# Reshaping an antibody Fv against a DUF2188 domain

A single arginine stands among the many acidic side chains of this site, which spans a helix, a strand and nearby loops of a DUF2188 domain-containing protein from Microbacteriaceae. Every structure and outcome here was computed, and none was checked by experiment.

Target: MSENDVTTRSNRGQWENAVEGRPELSASFSSKQEAVDQGRATADELGSEHIVEDAEPTGAVTDED

Starting Fv: VH: QVQLVQSGAEVKKPGSSVKVSCKASGGSSYDGQFSWVRQAPGQGLEWMGWIIPYNGKPNYAQKFQGRVIITADESSNTAYMELNSLKSEDTAVYYCAKEQIVTDGGIIRVLRAVFGIWGQGTMVTVSS VL: DIVLTQTPLSLPVSLGDQASISCRSSQSLVDSNGNTSLHWYLQKPGQSPKLLIYKVSNRASGVPDRFSGSGSGTDFTLKISRVEAEDLGVYFCSQGTHNTLITFGAGTKLELK

Folding the sequences together gives this model.
């Protein structure tokens, strides 16, 4: 993980964007799509990469090709 | 796979403006920004700027700041590049491009500034 | 801006030759995390650029293993172990190490002798 990379992942029934090295910029959302969109926008602003861990919050199957 | 289809060739006079469109079809919810890159005849590649349709916020290369306007229509998944005050040296092929997406075991990474998908290019000729 | 200098600008070859193309950066392309954002594209005559190699040494999907990338810091190399006719065209290196500053090398034309 590079500093400022943004990871969108499920966490305790929500979706979070975590920013490597910048915990003050983390955010949580109830909508996966909103988290993905915001995560992409944050990565663009920081000049970093956007990573999505595509697992559902409850462990549902999420592995699409 | 995402496909990028650009608007057709244009012939313009000095001092006028051109607006080129780039429509994305296919792809996934993880698509990155639209970038614009131009190439004058027999020359190399020059990045002009990019935009993410979601927030509509463009970023411009310093050389083009003040002359280029990059916009997007999220509902049609289309980006636009408008270049104003055209000069003969603006004669070029204008490409849109999108960042490469890499998927590995449920991990999806959008590779920053790695252009994996390119439009077919739009020739803009500026002549008197 | 970070300037990328490619050498040679023209590389005449015979089919089956090995080819080596250099890209040198005016500044280190290594970020604070040790990652290097140096990439290679091929533009065949009359076509759009196509991604070959990303992050120094990673081949894009569908790129034959005769293409390899290497280097670190400011000095980078693209090698083709056995040139084929489909490899002819112009090769560009690019970098996107910092924020919104993306630059390309001037290109190296791989052409038949």
């Amino acid at each position: 993980m590079s500093e400022n990379d943004v990871t969108t992942r499920s966490n305790r029934g929500q979706w979070e964007n975590a920013v490597e090295g910048r915990p003050e910029l983390s955010a949580s959302f109830s909508s996966k799509q909103e988290a993905v969109d915001q995560g992409r926008a944050t990565a663009d602003e920081l000049g970093s990469e956007h990573i999505v861990e595509d697992a559902e919050p409850t462990g549902a199957v999420t592995d699409e090709d | 796979q995402v496909q990028l289809v650009q608007s057709g060739a244009e012939v313009k006079k000095p001092g006028s403006s051109v607006k080129v469109s780039c429509k994305a079809s296919g792809g996934s919810s993880y698509d990155g920004q639209f970038s614009w890159v131009r190439q004058a005849p027999g020359q190399g590649l020059e990045w002009m700027g990019w935009i993410i349709p979601y927030n509509g916020k463009p970023n411009y290369a310093q050389k083009f700041q003040g002359r280029v306007i990059i916009t997007a229509d999220e509902s049609s998944n289309t980006a636009y590049m408008e270049l104003n005050s055209l000069k003969s040296e603006d004669t070029a092929v204008y490409y849109c491009a999108k960042e490469q997406i890499v998927t590995d075991g449920g991990i999806i990474r959008v590779l920053r500034a790695v252009f994996g998908i390119w439009g077919q290019g739009t020739m803009v000729t500026v002549s008197s | 801006d970070i300037v990328l200098t490619q050498t040679p600008l023209s590389l005449p070859v015979s089919l089956g030759d090995q080819a080596s193309i250099s890209c040198r950066s005016s500044q280190s392309l290594v970020d604070s995390n040790g990652n290097t954002s140096l990439h290679w594209y091929l533009q065949k005559p009359g076509q759009s650029p196509k991604l070959l190699i990303y992050k120094v040494s990673n081949r894009a999907s569908g790129v034959p293993d005769r293409f390899s990338g290497s280097g670190s810091g400011t000095d980078f190399t693209l090698k083709i172990s056995r040139v084929e006719a489909e490899d002819l065209g112009v090769y560009f290196c690019s970098q996107g190490t910092h924020n919104t500053l993306i630059t390309f090398g001037a290109g190296t034309k791989l052409e038949l002798k």

Numbering is sequential along each chain. Binder residues are marked VH or VL, and unmarked residues belong to the target.

In the starting model, CDR-H3 paired backbone to backbone with His50, Val52 and Asp54, while CDR-H2 lay against the helix. The site's arginine, Arg40, formed a salt bridge with VH Glu99. The best design at each stage served as the parent sequence for the next.

## 1. VH R109F/L111H/R112S

Against the starting sequence, VH R109F/L111H/R112S sharply lowered predicted affinity. VH Arg109 had formed salt bridges with Asp5 and Glu49, VH Leu111 had grazed Glu49, and VH Arg112 had hydrogen-bonded to the Gly47 backbone. The variant could not be placed reliably. Removing two positive charges from an acidic surface was a plausible cause.

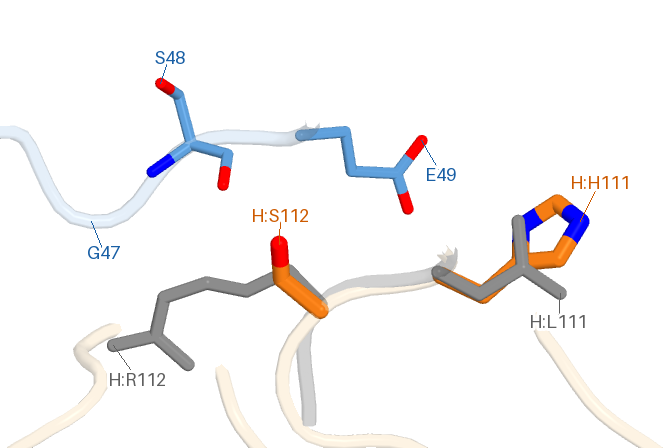
VH R112S and L111H, overlaid on the parent pose near Gly47, Ser48 and Glu49, with old side chains gray, new ones orange and target residues blue. Each close-up shows one of several predicted models, with close polar atoms joined by dashes; the description keeps to bonds found in a majority of the models.

## 2. VH T103V/G106N

Upon VH T103V/G106N, the complex was predicted to form more readily. In CDR-H3, VH Asn106 kept the glycine's backbone hydrogen bond to Asp54, added one to Ala55 and packed against Asp54. VH Val103 only brushed Thr58, where threonine had made no lasting contact. Extended backbone pairing may have helped, though neither mutation was tested alone. This became the parent sequence.

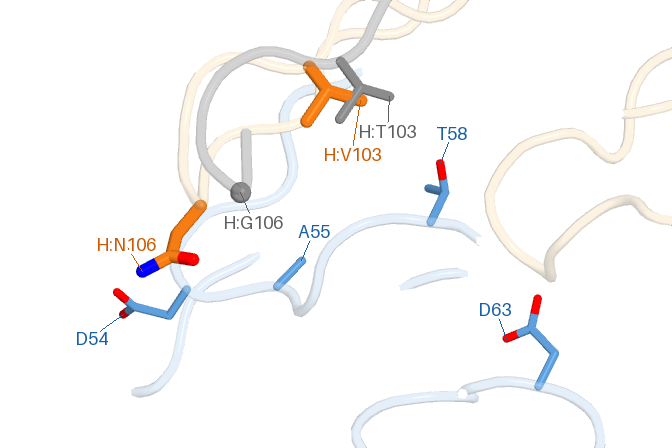
VH G106N and T103V with Asp54, Ala55, Thr58 and Asp63.

## 3. VH G27Y/N106V/V110L

Predicted affinity following VH G27Y/N106V/V110L turned out lower. VH Val106 held the backbone bond to Asp54 but gave up the packing there and the bond to Ala55, which may explain the decline. VH Leu110 preserved the pairing with His50 and reached Arg40, while VH position 27 stayed out of contact.

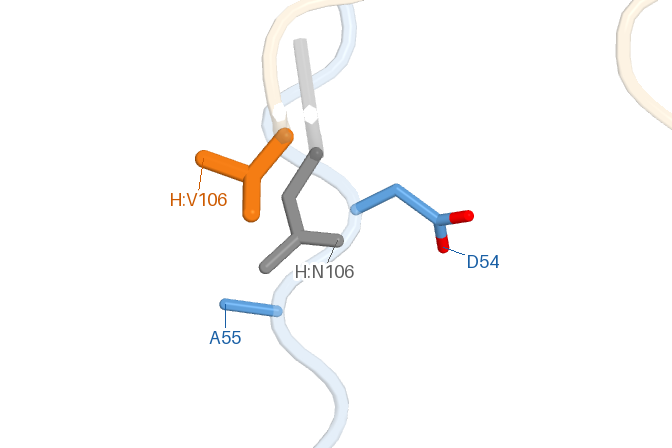
VH N106V beside Asp54 and Ala55.

## 4. VH I52N, VL T97V

In this binder, VH I52N with VL T97V left modelled binding essentially unaltered, and the parent sequence stayed. In CDR-H2, VH Ile52 had packed on Arg40 and Asp44; asparagine instead rested on Ala41 and hydrogen-bonded to Asp44. The polar bond may have offset the lost packing. VL position 97 made no stable contact either way.

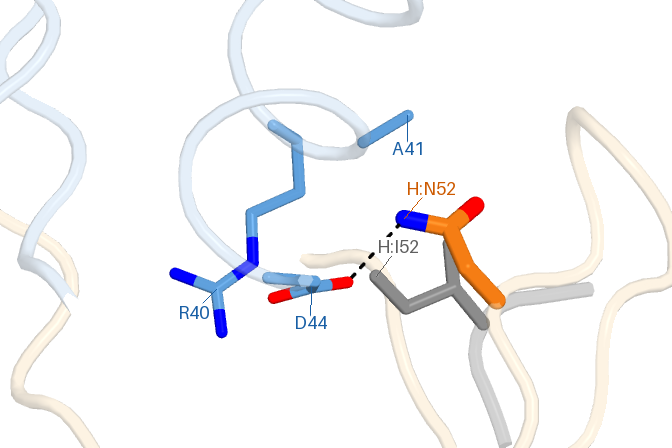
VH I52N with Arg40, Ala41 and Asp44.

## 5. VH D31Y/Y54L

With VH D31Y/Y54L in place, predicted binding was weaker than for the parent sequence. VH Tyr54 had packed on Asp37 and Gln38 and hydrogen-bonded to the latter, whereas leucine lay against Glu34 and Asp37. VH Tyr31 exchanged a faint Arg40 contact for packing on Val36 and Val52. The pose shifted and VH Tyr30 lost Val52, suggesting that the two tyrosines competed for one patch.

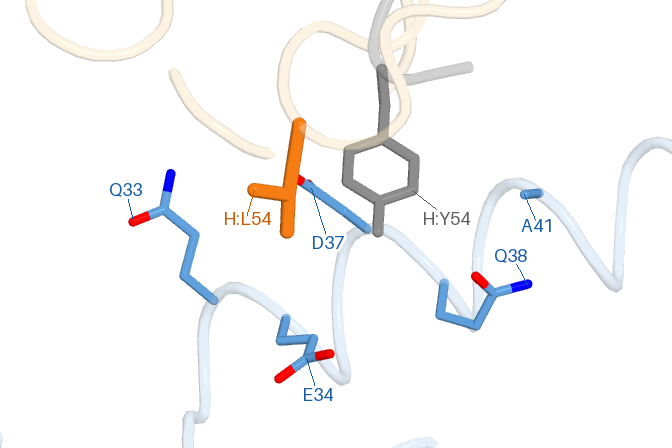
VH Y54L near Glu34, Asp37 and Gln38.

## 6. VH L111D, VL N35S/N99D

For VH L111D with VL N35S/N99D, the computed call was much weaker binding. VH Asp111 put a negative charge beside Glu49, and VH Arg109 lost both salt bridges, probably reflecting repulsion there. VL Ser35 dropped the asparagine's hydrogen bond to Ser2. VL position 99 remained loosely against Asp44, Glu45 and Gly47, now carrying an acid itself.

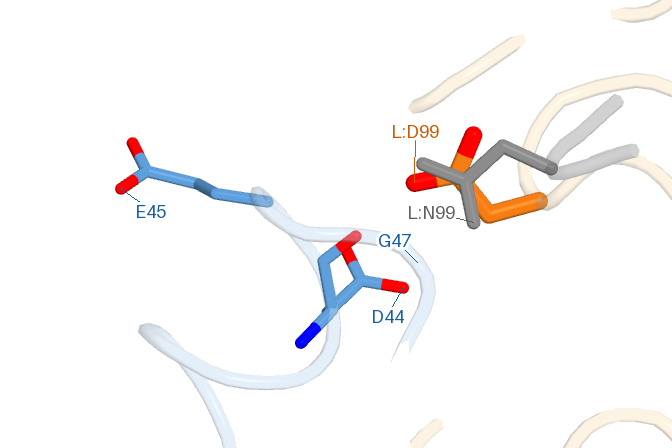
VL N99D near Asp44, Glu45 and Gly47.

## 7. VH Y54H/L111Y/R112E

Relative to the parent sequence, VH Y54H/L111Y/R112E greatly lowered predicted affinity. No dependable pose emerged. The mutations removed the tyrosine at Gln38, enlarged the side chain beside Glu49, and reversed the charge of the arginine that had bonded to the Gly47 and Glu49 backbones. A glutamate probably suited this acidic region poorly.

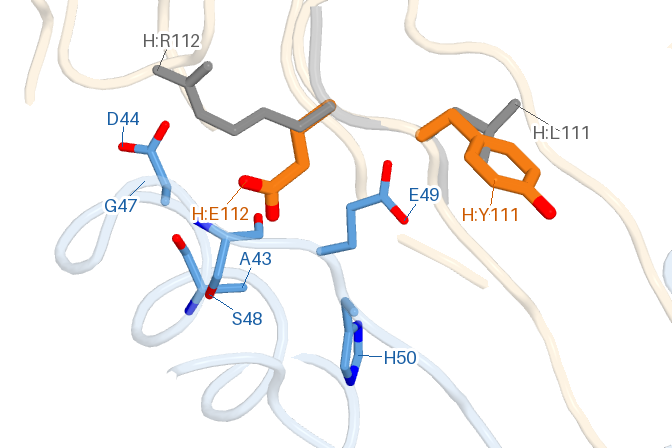
VH R112E and L111Y, overlaid on the parent pose near Asp44, Gly47, Ser48 and Glu49.

## 8. VH S29R/R109E

Upon VH S29R/R109E, the modelled complex formed far less readily. VH Ser29 had hydrogen-bonded to Gln33, and VH Arg109 had bridged Asp5 and Glu49 while packing on Ile51. The new pose was too uncertain to read, but a glutamate between two acids would be expected to turn attraction into repulsion.

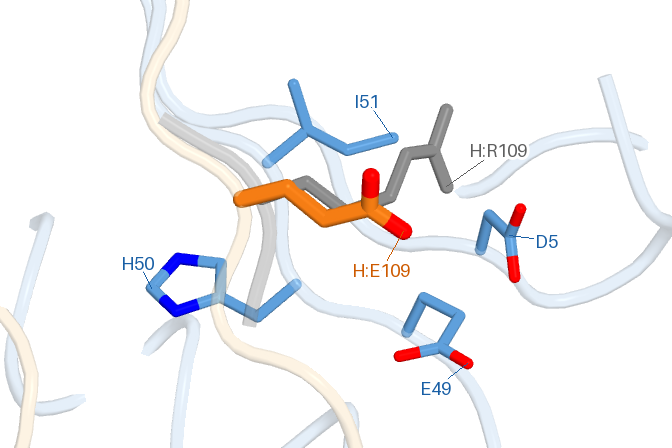
VH R109E with Asp5, Glu49 and Ile51.

## 9. VH Y30F/N55G/R109F

Computed affinity following VH Y30F/N55G/R109F was much lower. VH Tyr30 had covered Val36 and Val52, and VH Asn55 had only skimmed Ala41. Again no credible pose was found. The mutation shared with design 1 was VH R109F, pointing to the lost arginine, whose salt bridges phenylalanine cannot supply.

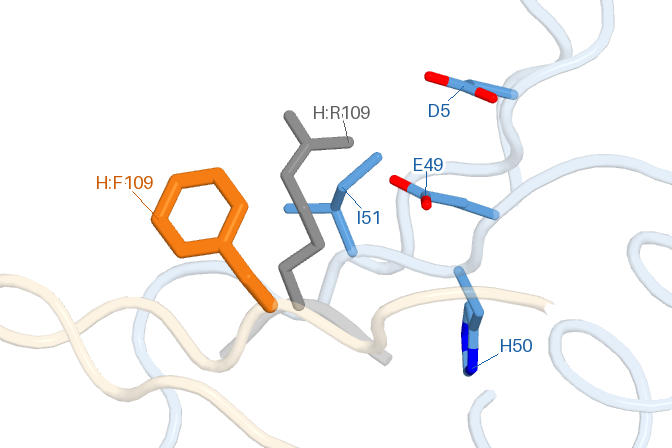
VH R109F, overlaid on the parent pose near Asp5, Glu49 and Ile51.

## 10. VH R109L, VL N99T

VH R109L with VL N99T reduced predicted binding. VH Leu109 lost both salt bridges and made only glancing contact with Glu49, His50 and Ile51. VL Thr99 kept just a light touch on Asp44, and the pose moved. An aliphatic side chain apparently could not stand in for the arginine's charge either.

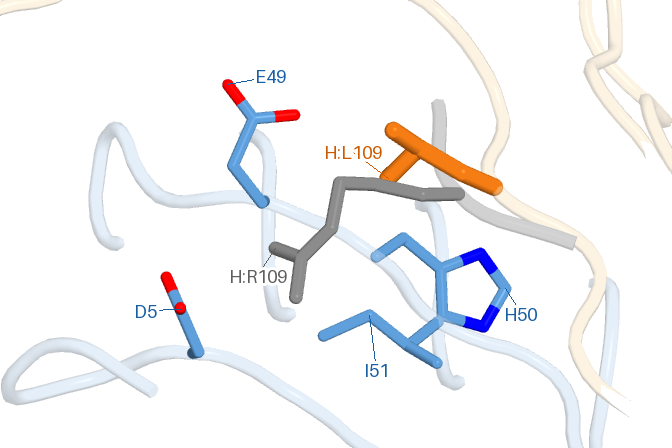
VH R109L near Asp5, Glu49, His50 and Ile51.

## 11. VH Y54F/L111E

With VH Y54F/L111E in place, binding was expected to be weaker. Lacking the hydroxyl, VH Phe54 kept Asp37 but lost Gln38. VH Glu111 brought like charge close to Glu49, and VH Arg109 released Asp5. Either mutation could have contributed, though the result echoed the aspartate in design 6.

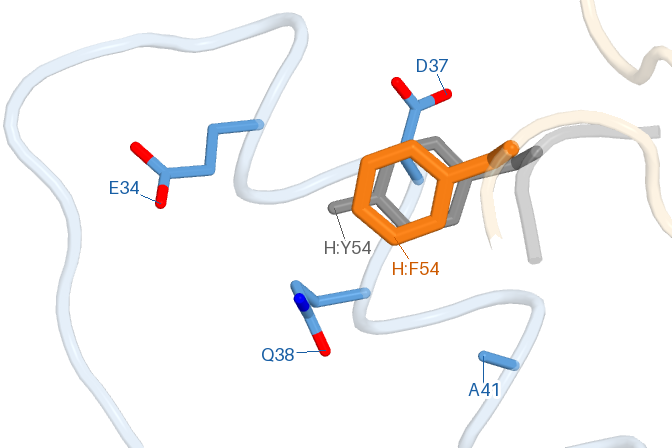
VH Y54F near Asp37 and Gln38.

## 12. VH S29G/R112S

The prediction for VH S29G/R112S was improved binding, making it the new parent sequence. VH Ser112 retained the hydrogen bond to the Gly47 backbone and the packing on Ser48. VH Gly29 gave up its hydrogen bond to Gln33. Elsewhere, VH Gln33 packed on Asp44, VH Ile52 reached Ala41 and VH Asn55 bonded to Glu45, although VH Arg109 lost Asp5. Smaller side chains may have let the Fv settle onto the helix. VH R112S was therefore unlikely to explain design 1 by itself.

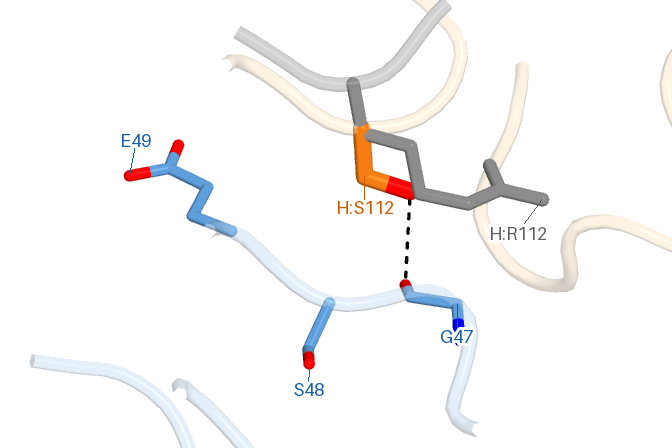
VH R112S with Gly47, Ser48 and Glu49.

## 13. VL A60L/N99R

With that parent sequence as the baseline, VL A60L/N99R lowered predicted affinity. In CDR-L3, VL Asn99 had by then been bonding to the Asp44 backbone and packing on Gly47; arginine merely grazed Leu46. VL position 60 stayed clear of the target. The added charge found no salt bridge, and the longer side chain probably fitted less well.

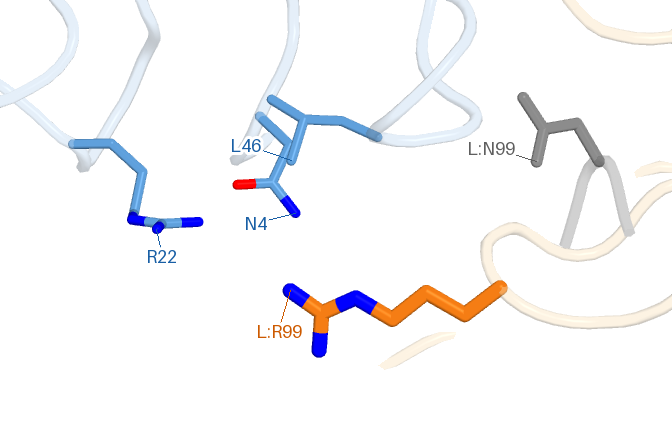
VL N99R near Asn4, Arg22 and Leu46, with the old binder overlaid on the new pose.

## 14. VH Y30E/N106E

Upon VH Y30E/N106E, complex formation was predicted to be far less favorable. VH Glu30 scarcely reached Val36, abandoning the tyrosine's packing on Val36 and Val52. VH Glu106 made backbone bonds to both Asp54 and Ala55 but set its charge beside Asp54. Backbone pairing apparently could not outweigh lost hydrophobic cover and added repulsion.

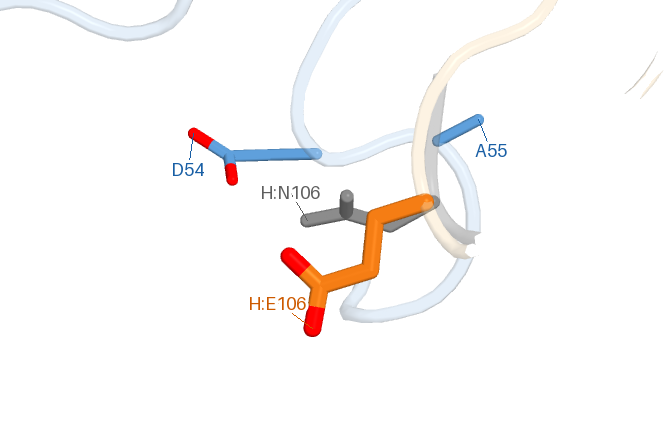
VH N106E beside Asp54 and Ala55.

## 15. VH G29L/I107K

Modelled affinity following VH G29L/I107K was about unchanged, so neither mutation was kept. VH Leu29 packed on Gln33. VH Lys107 replaced faint contacts with packing on Ile51 and Glu53 and a salt bridge to Glu53. The contacts did not explain why these additions brought no gain.

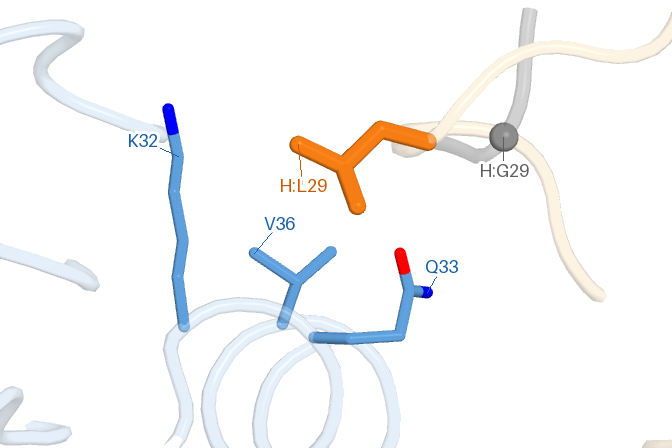
VH G29L near Lys32, Gln33 and Val36.

## 16. VH Q33T/I52N, VL A60L

In this binder, VH Q33T/I52N with VL A60L boosted predicted binding, and all three were carried forward. VH Thr33 kept the glutamine's hydrogen bond and packing at Asp44. VH Asn52 added another bond to Asp44, keeping Ala41 but shedding the packing on Asp44 and Glu45. VL Leu60 made no contact. VH Asp31 gained a salt bridge with Arg40, and VH Glu99 no longer crowded Asp44. Since VH I52N had appeared in design 4 without a gain, any benefit from it probably depended on context.

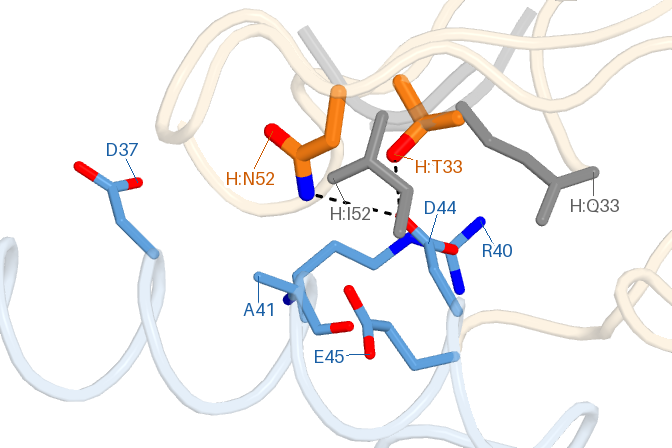
VH I52N and Q33T with Arg40, Ala41, Asp44 and Glu45.

## 17. VH S28A/T33S/L111D

With VH S28A/T33S/L111D in place, predicted binding was far weaker. VH position 28 remained out of contact, and VH Ser33 still engaged Asp44, even adding a backbone bond. VH Asp111, however, replaced packing on Glu49 with like charge. The pose shifted and the bridge from VH Asp31 to Arg40 broke. As in designs 6 and 11, the acid beside Glu49 was the likeliest cause.

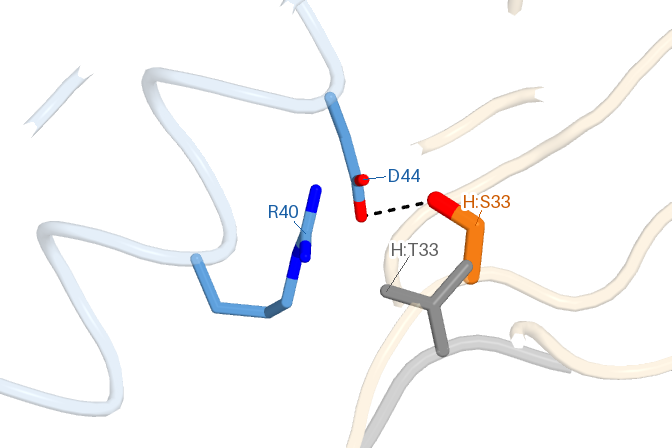
VH T33S with Arg40 and Asp44.

## What this target wants

Design 16 was the best overall, with a confidently modelled interface and predicted binding far above the start. It carried VH S29G/Q33T/I52N/T103V/G106N/R112S and VL A60L.

Final Fv: VH: QVQLVQSGAEVKKPGSSVKVSCKASGGSGYDGTFSWVRQAPGQGLEWMGWINPYNGKPNYAQKFQGRVIITADESSNTAYMELNSLKSEDTAVYYCAKEQIVVDGNIIRVLSAVFGIWGQGTMVTVSS VL: DIVLTQTPLSLPVSLGDQASISCRSSQSLVDSNGNTSLHWYLQKPGQSPKLLIYKVSNRLSGVPDRFSGSGSGTDFTLKISRVEAEDLGVYFCSQGTHNTLITFGAGTKLELK

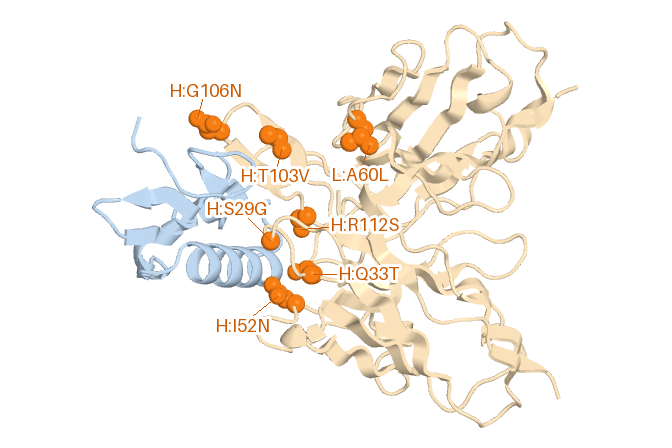
The final complex, with the target pale blue, the binder pale orange and side chains that differ from the start as orange spheres.

The predictions favored CDR-H3 backbone pairing with His50, Val52 and Asp54 through VH positions 110, 108 and 106, with asparagine preferred at 106. At Glu49, they favored VH Arg109 for charge and VH Leu111 for packing; every design replacing either fared worse. VL Lys55 supplied another salt bridge there.

Along the helix, the best model placed neutral hydrogen-bond donors at Asp44 (VH Thr33 and Asn52), acids at Arg40 (VH Asp31 and Glu99), and VH Tyr54 over Asp37 and Gln38. The predictions also favored keeping VH Tyr30 on Val52 and a compact, polar VL Asn99 by Gly47.

They argued against acids at VH positions 30, 106, 109, 111 and 112, and against assuming that added positive charge would help. Because mutations always came in groups, these preferences remain inferences.